The binder covers a surface of loops and short stretches of strand, rich in proline and glutamate, on a PemK/MazF family toxin from a type II toxin-antitoxin system of Enterobacterales. The binder is a 117-residue nanobody, numbered sequentially rather than by an antibody scheme. All structures and binding effects here are computed, not measured in a laboratory.

Target: MHLQATPSTTPSTTPSNNTKPAKYRFFSMPTLGSIVWSYFPLEEAPEEGEEPVRAKPRPALVVGVGEEDGNPIVIVVPGTSKKTEPENIYPSEMVIRKTDDDYAFTGLSHDTKFKFTREIPLPYSEEYFAIPKRKPGSRVAPTSPRLGVLPYSYGQAVRDAAANAQSAKN

Starting design: QLQLVESGGGLVQAGGSMRLSCAASGSSLSSPSGWHRQAPGKQRELVAAIVHSYIKYDDSVKGRFTISRDNTKNTVYLQMNSLKVEDTAVYYCARSQTVGGPVYYYWGQGTQVTVSS

This is the structural model for those sequences.
């Protein structure tokens, strides 16, 4: 189900502005540095006794956008709130903390670690991206998978983590 | 409801090869597919996955295992070569699916692979 207010409908054969079927639209592409609500299929096993298991989306950092065979692709780095203590942070990871000055711009709810060794290209569609729930106190419901943005102050940390992730793969 | 049927497990000598198959039955859609394994006393771990056009392997199996998909048969395969005793585990095929709503993970019942020295 699309949440955008005015999807295109079935058009007539005459020239008109309503030629695009709504069923092929998804939301606007995120920009680099966006933090989005994304699924990471098959990454975690279900707890015993849960079948089928409802997948849970996670925060993800957008590090690339593009297309593959005409299909929009977003390259994301997964986030986790687990093992965010300083002794658990590898050089290929970066962490955003609730105590950081510009944390509010991120849309995150926890200290969050981004694992650059887990970067993955995903089709930009409802199969891989979810709409976040309205934040408490917000008058506006989210209209796209976007949670927030990575603050500018983290630019060097991202570059360092990405470089270290590339070195680890070599 | 989507059901996954695994086949191909069994006993094999170290250094040997084995192919696991996972056929989907019932209504099924193209979706992320993969294999996990669980050795005795250990947590289930990802072995290999196909997510869109991206293929991911656990480091311990790279170069030895190959995941593939035949969409016309709605079947996913795991070719396992150069098997080691530490590959002994129950192997589970997995698939994620959505039908215009929440995403769900579906699992097979598992098949035992035992690698003897």
């Amino acid at each position: 189900m699309h949440l955008q207010a005015t999807p295109s409908t079935t058009p007539s054969t005459t020239p008109s502005n309503n030629t695009k079927p709504a069923k092929y639209r998804f939301f606007s592409m995120p920009t680099l540095g966006s933090i989005v609500w994304s699924y990471f299929p098959l990454e975690e096993a279900p707890e015993e006794g849960e079948e089928p298991v409802r997948a849970k989306p996670r925060p993800a950092l957008v590090v690339g956008v593009g297309e593959e065979d005409g299909n929009p692709i977003v390259i994301v780095v997964p986030g986790t709130s687990k093992k965010t203590e300083p002794e658990n942070i590898y050089p290929s990871e970066m962490v955003i903390r609730k105590t950081d000055d510009d944390y509010a711009f991120t849309g995150l709810s926890h200290d969050t670690k981004f694992k650059f060794t887990r970067e993955i290209p995903l089709p930009y569609s409802e199969e891989y991206f979810a709409i976040p729930k309205r934040k408490p106190g917000s008058r506006v419901a989210p209209t796209s998978p976007r949670l927030g943005v990575l603050p500018y102050s983290y630019g060097q940390a991202v570059r360092d983590a990405a470089a270290n992730a590339q070195s680890a793969k070599n | 409801q989507l059901q996954l049927v695994e086949s191909g497990g069994g006993l094999v000598q170290a250094g040997g090869s084995m192919r696991l198959s996972c056929a989907a039955s019932g209504s099924s859609l193209s979706s992320p597919s993969g294999w996990h394994r669980q050795a005795p006393g250990k947590q289930r771990e990802l072995v290999a996955a196909i997510v869109h056009s991206y293929i991911k392997y656990d480091d311990s199996v790279k170069g030895r295992f190959t995941i593939s998909r035949d969409n016309t048969k709605n079947t996913v395969y795991l070719q396992m070569n150069s098997l080691k005793v530490e590959d002994t585990a129950v192997y589970y095929c997995a698939r994620s699916q959505t039908v215009g709503g929440p995403v769900y993970y579906y699992w097979g019942q598992g098949t035992q692979v035992t690698v003897s020295s």

Each variant is built on and compared with the reference, the best design so far, which at first is the starting design. Every swap is in the binder.

## Ser33Val + Tyr105Trp

Ser33 in CDR1 grazes the target's Leu42. Tyr105 in CDR3 rests on target Pro41, Leu42 and Ala55 and hydrogen-bonds to the backbones of Phe40 and Val53. How does Ser33Val + Tyr105Trp change affinity?

It is predicted to lower it sharply, and no reliable pose emerges. Tryptophan may be too bulky here, but the two swaps cannot be judged separately.

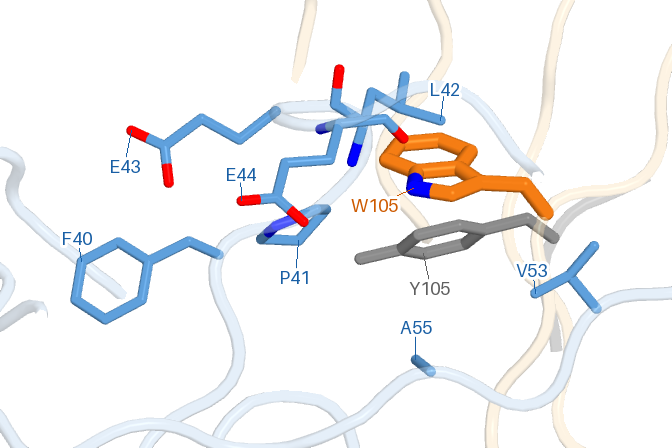
Tyr105Trp laid onto the reference pose, with the old side chain gray, the new one orange, and target residues including Phe40, Pro41 and Leu42 blue. Only one of the repeated predictions is pictured each time, with dashes for its possible hydrogen bonds; the text follows the consensus of the predictions, so the two can differ.

## Tyr106Met

Tyr106 in CDR3 lies against the target's Pro52. Compared with the reference, does Tyr106Met improve binding?

No, predicted binding declines steeply, and the binder cannot be placed with confidence. Aromatic rings stack well on proline, and flexible methionine may be a poor substitute.

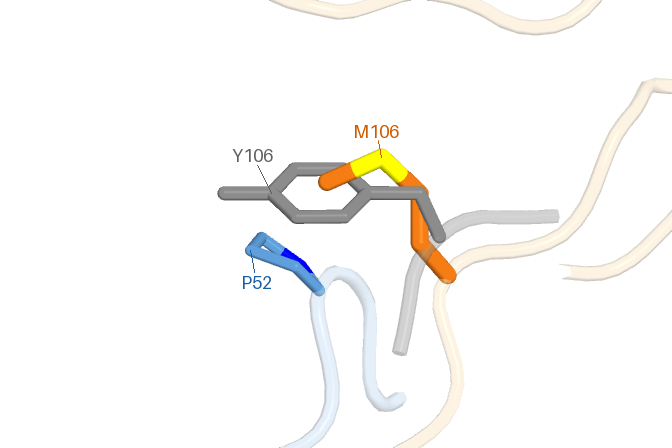
Tyr106Met laid onto the reference pose, beside target Pro52.

## Thr98Leu

Thr98 in CDR3 touches the target's Glu127. Is it true that Thr98Leu binds more poorly than the reference?

No, it is predicted to bind more strongly, and it becomes the reference. Leucine reaches target Glu126 as well as Glu127, perhaps covering the nonpolar stems of their side chains. Elsewhere, binder Lys56 gains a salt bridge to target Glu43.

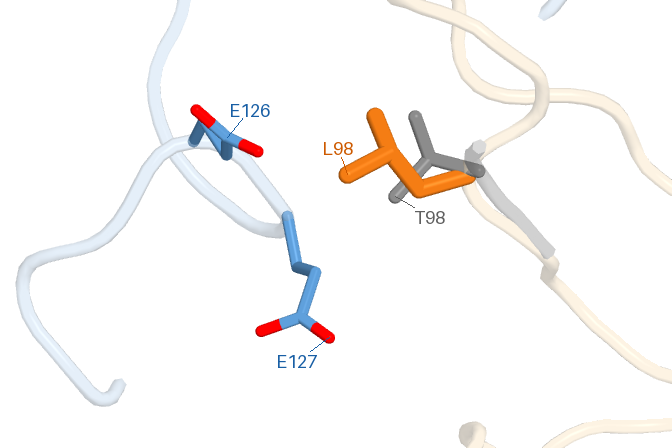
Thr98Leu with target Glu126 and Glu127.

## Tyr106Arg

How does Tyr106Arg, which replaces the ring lying on the target's Pro52, change affinity?

Predicted affinity falls a long way, with no trustworthy pose to inspect. As with methionine, the missing ring is a plausible cause.

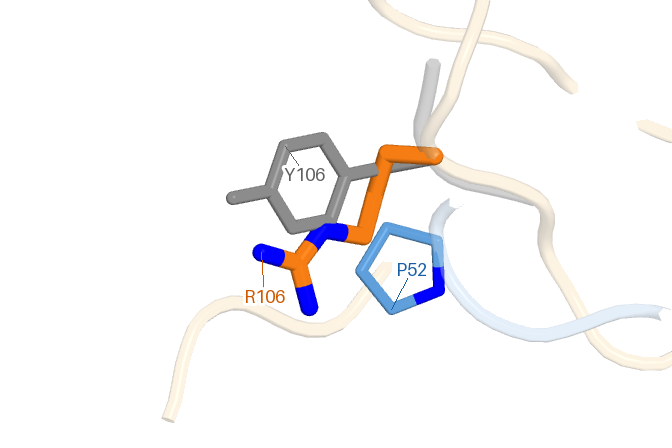
Tyr106Arg laid onto the reference pose, beside target Pro52.

## Pro32Met + His52Glu

Pro32 in CDR1 sits against the target's Pro41 and Tyr128. His52 in CDR2 hydrogen-bonds to target Glu68 and touches Pro123. Does Pro32Met + His52Glu improve binding?

No, computed binding is far weaker, and the pose is uncertain. Glutamate may repel target Glu68, methionine may unsettle CDR1, or both.

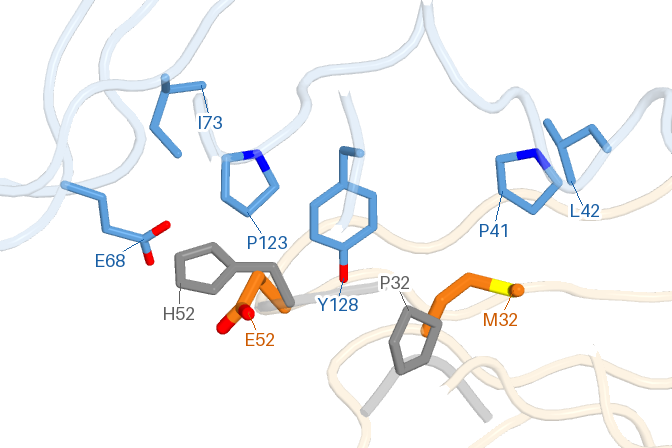
Pro32Met + His52Glu with target Pro41, Glu68, Pro123 and Tyr128.

## Arg95Lys + Pro102Ile

In CDR3, Arg95 only brushes the target's Leu42, while Pro102 leans on target Arg54. Would a colleague be right to expect poorer binding from Arg95Lys + Pro102Ile?

No, modelled binding is stronger, and both swaps are carried forward. Each new residue keeps its predecessor's partner, so these contacts do not explain the gain.

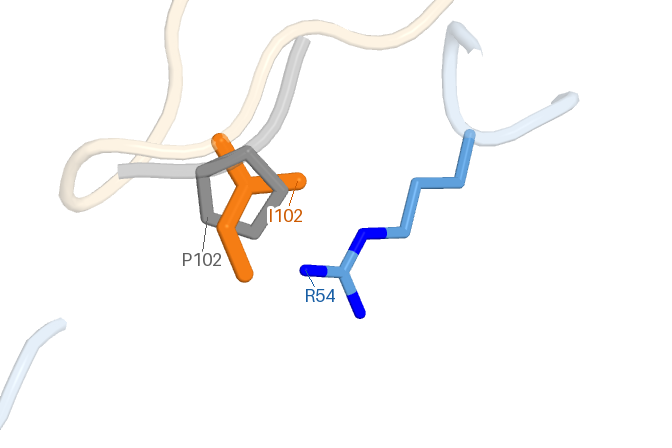
Pro102Ile beside target Arg54, with the earlier binder laid onto the new pose.

## Lys95Arg

Lys95 makes only glancing contact with the target's Leu42. What does the reversal Lys95Arg do to affinity?

It is predicted to lower it greatly. Arginine has no stable target contact, binder Ala94 and Tyr105 lose target Leu42, and binder Arg44 loses a salt bridge to target Glu51. Lysine therefore matters, at least alongside Ile102, perhaps because its smaller charged end lets neighboring residues settle against the target.

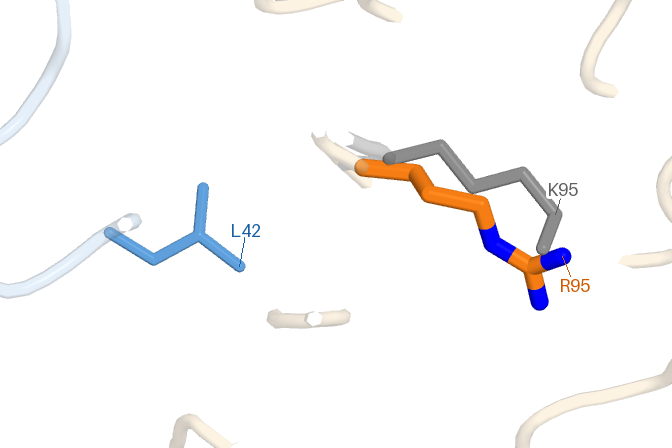
Lys95Arg with target Leu42.

## Val103Leu

Val103 in CDR3 nestles against the target's Tyr39, Ala55 and Glu127, sharing a backbone hydrogen bond with Ala55. Does Val103Leu improve on the reference?

No, predicted binding declines severely. Leucine keeps the hydrogen bond and target Tyr39 and Ala55 but loses Glu127, while binder Ala94 leaves target Leu42. The longer side chain may displace the loop.

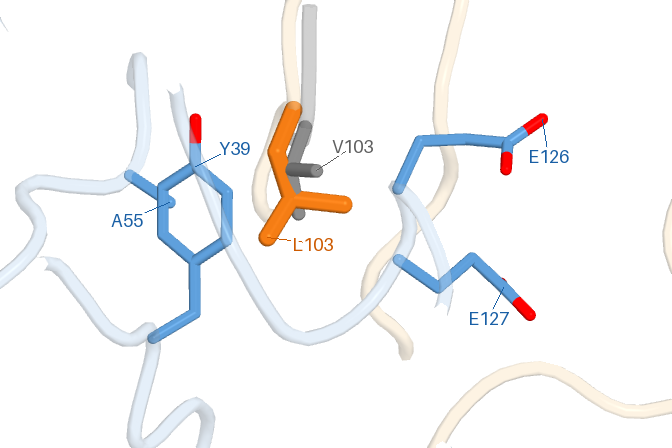
Val103Leu with target Tyr39, Ala55, Glu126 and Glu127.

## Tyr105Ile

Tyr105 spans the target's Pro41, Leu42 and Ala55 and bonds to the backbones of Phe40 and Val53. Is it true that Tyr105Ile binds more poorly?

Yes, it is predicted to. Isoleucine retains only target Ala55 and the Val53 bond, probably lacking the ring's reach. Binder Arg44 and Lys56 also lose their salt bridges, and binder Ala94 parts from target Leu42.

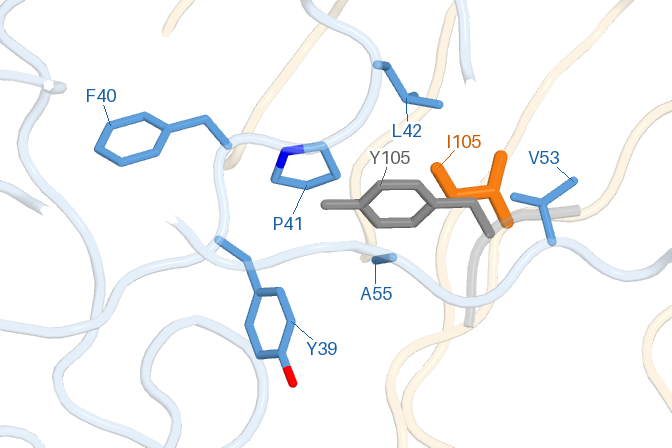
Tyr105Ile with target Phe40, Pro41, Leu42, Val53 and Ala55.

## Val103Pro

Val103 still meets the target's Tyr39, Ala55 and Glu127. How does Val103Pro change affinity?

It is predicted to raise it, making this variant the reference. Proline keeps those contacts and the backbone bond to target Ala55, which its carbonyl can accept. Binder Lys56 also gains contact with target Ile120. The compact ring may hold CDR3 in its bound shape.

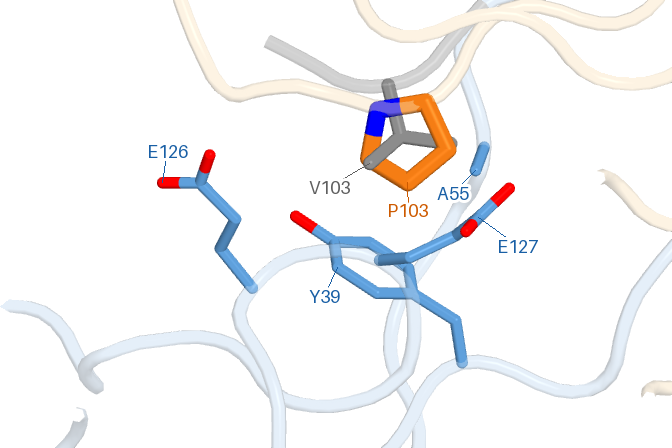
Val103Pro with target Tyr39, Ala55, Glu126 and Glu127.

## Lys56Gly + Gly101Tyr

Lys56 in CDR2 pairs with the target's Glu43, bonds to the Pro41 backbone and touches Ile120. Gly101 in CDR3 skims target Glu126. Does Lys56Gly + Gly101Tyr improve binding?

No, computed binding declines. Gly56 merely grazes the target's N-terminus, and binder Val51 loses target Ile120. Tyr101 now rests on target Glu126, and binder His36 and Leu46 pick up packing against target Leu42 and Glu43, respectively. Losing lysine's interactions may outweigh these gains, though neither swap is tested alone.

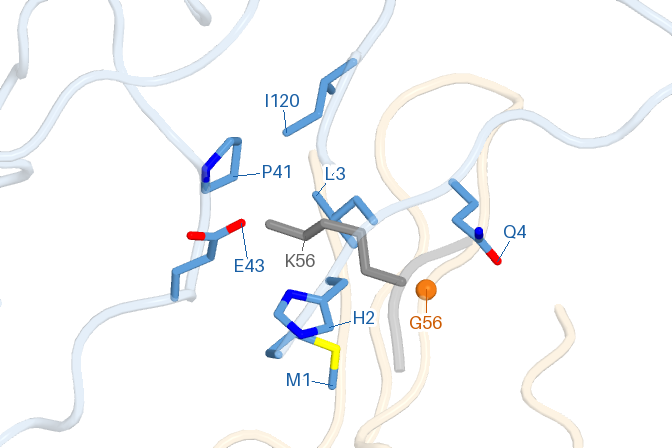
Lys56Gly with the target's N-terminal residues, Pro41, Glu43 and Ile120.

## Pro32Met + His52Glu again

In the current reference, Pro32 touches the target's Pro41, Glu127 and Tyr128, while His52 still engages target Glu68 and Pro123. Is a colleague right to expect Pro32Met + His52Glu to bind more poorly here?

Yes, predicted binding is much poorer, and the pose changes. Met32 lies on target Ile120, Leu122, Pro123 and Tyr128. Glu52 meets target Asn71, Ile73 and Pro123, with no bond to Glu68. Added bulk and charge repulsion could each contribute.

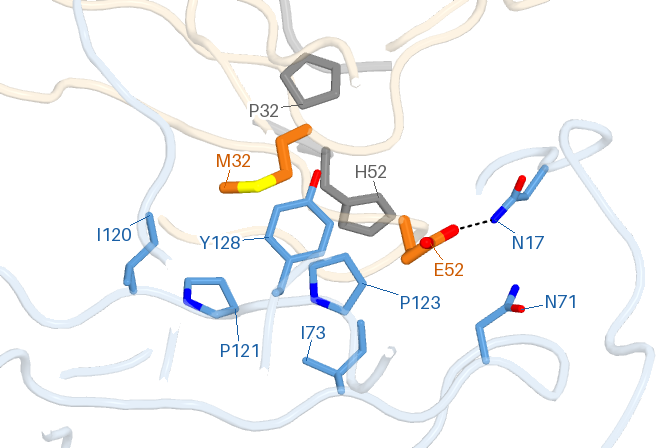
Pro32Met + His52Glu with target Asn71, Ile73, Ile120, Pro123 and Tyr128.

## Pro103Tyr

Pro103 fits against the target's Tyr39, Ala55 and Glu127, with a backbone bond to Ala55. How does Pro103Tyr affect affinity?

Modelled affinity drops heavily. Tyrosine touches target Tyr39, Pro41 and Ala55 and bonds to the Glu127 backbone, but the Ala55 bond disappears, as does the bond from binder His36 to target Leu42. Although some contacts form elsewhere, this result and Val103Leu suggest a site with little spare room.

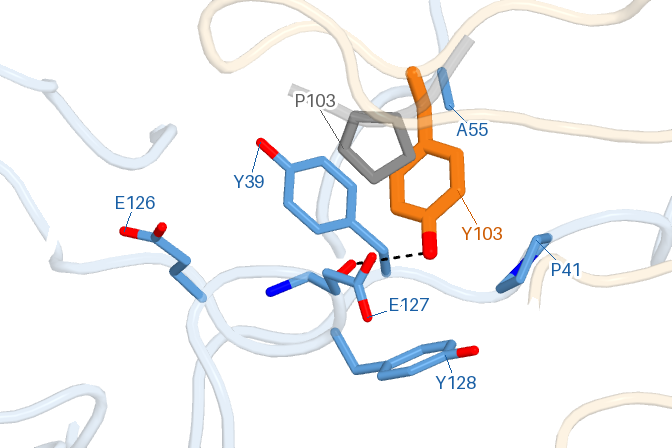
Pro103Tyr with target Tyr39, Pro41, Ala55 and Glu127.

## Pro32His + Gly101Lys

Pro32 contacts the target's Pro41, Glu127 and Tyr128, and Gly101 hardly reaches target Glu126. Does Pro32His + Gly101Lys bind better than the reference?

No, it is predicted to bind far worse. His32 trades target Glu127 for Leu42, and Lys101 forms no salt bridge with target Glu126. In the binder's CDR2, His52 and Lys56 lose hydrogen bonds and Val51 loses target Ile120. Histidine may disturb this neighboring loop, but the lysine could share responsibility.

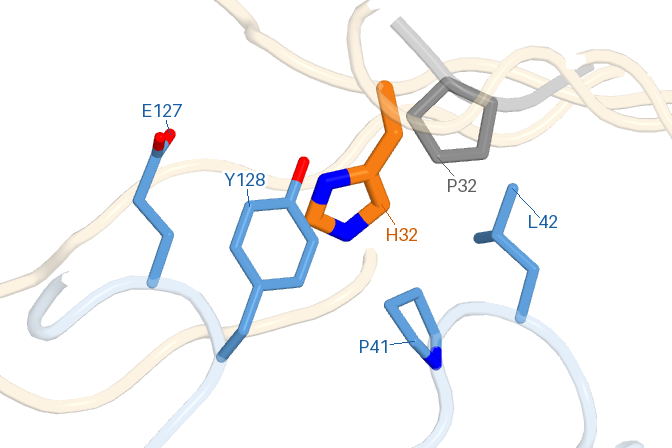
Pro32His with target Pro41, Leu42, Glu127 and Tyr128.

## Ser30Ile + Tyr105Val

Ser30 in CDR1 brushes the target's Tyr128. Tyr105 now covers target Pro41, Leu42, Glu44 and Ala55 and bonds to the Val53 backbone. Is it true that Ser30Ile + Tyr105Val weakens binding?

Yes, the predicted loss is large. Ile30 scarcely meets target Glu127, and Val105 keeps only target Pro41 and the Val53 bond. Binder Val51 and Lys56 also lose contacts. Tyr105Ile points to the missing ring as a cause, though Ile30 may contribute.

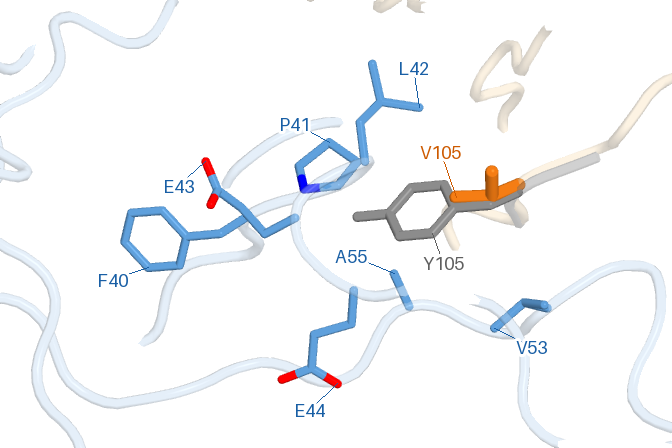
Tyr105Val with target Pro41, Leu42, Glu44, Val53 and Ala55.

## Tyr106Leu

Tyr106 continues to rest on the target's Pro52. How does Tyr106Leu change affinity?

It is expected to lower it. Leucine still touches that proline, but binder Pro32 loses target Glu127 and binder Lys56 loses its bond to target Pro41. Nonpolar contact alone seems not to replace a flat ring.

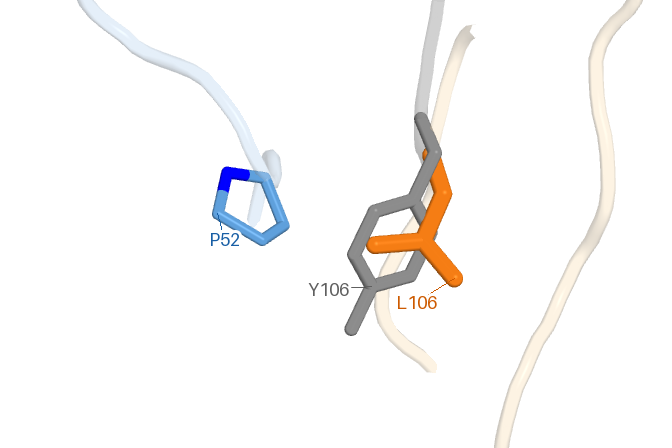
Tyr106Leu with target Pro52.

## Pro32Ile

Pro32 lies among the target's Pro41, Glu127 and Tyr128. Does Pro32Ile improve binding?

No, predicted binding declines. Isoleucine keeps those partners and adds target Leu42, while binder Ser31 gains hydrogen bonds to target Glu127 and Tyr128. However, binder Lys56 loses target Pro41 and Ile120. Proline's compact, rigid shape may be worth more than the extra contacts.

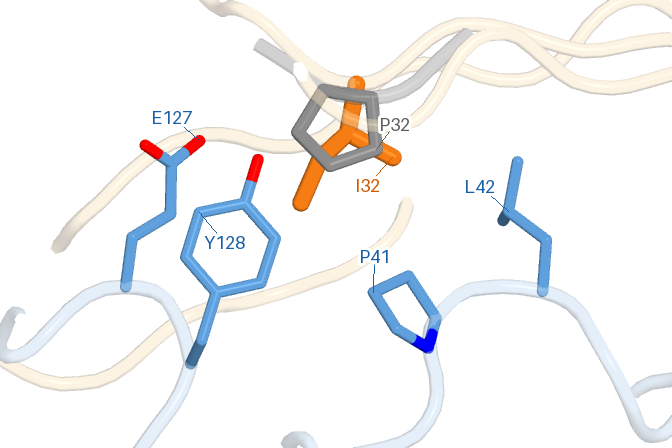
Pro32Ile with target Pro41, Leu42, Glu127 and Tyr128.

## What does this target want from a binder?

The best design carries Arg95Lys + Thr98Leu + Pro102Ile + Val103Pro. It is predicted to bind far better than the start, and its interface is modelled with confidence.

Final design: QLQLVESGGGLVQAGGSMRLSCAASGSSLSSPSGWHRQAPGKQRELVAAIVHSYIKYDDSVKGRFTISRDNTKNTVYLQMNSLKVEDTAVYYCAKSQLVGGIPYYYWGQGTQVTVSS

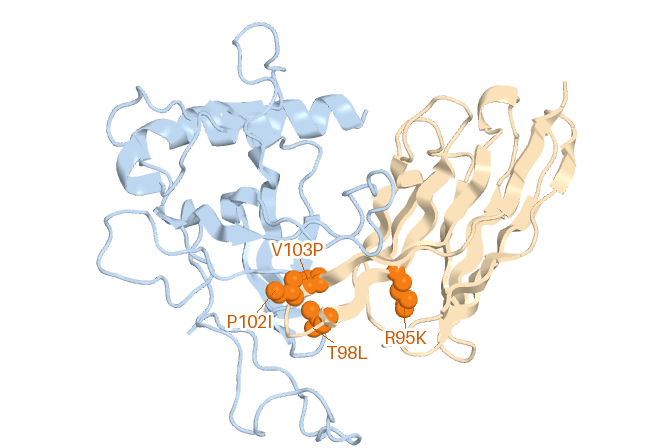
The whole final complex, with the target pale blue, the binder pale orange and the side chains that differ from the start as orange spheres.

The predictions favor an interface led by CDR3, whose backbone bonds to the target's Val53 and Ala55. In that binder loop they prefer compact proline at 103, tyrosine at 105 over target Pro41 and Leu42, and tyrosine at 106 on target Pro52. Leucine suits 98, and lysine outperforms arginine at 95 despite little direct contact. Ile102 is retained without evidence of a benefit of its own.

Outside CDR3, they favor proline at binder position 32. They also support keeping His52 by target Glu68 and Lys56 by target Glu43, although that evidence comes from paired swaps. The binder's framework adds contacts through His36, Arg44 and Trp107, which no variant changes.

The predictions argue against larger side chains at binder positions 32 and 103, against nonaromatic residues at 105 and 106, and more tentatively against an acid at 52. New contacts alone are a poor guide, since several variants gain them while losing others and end with weaker predicted binding.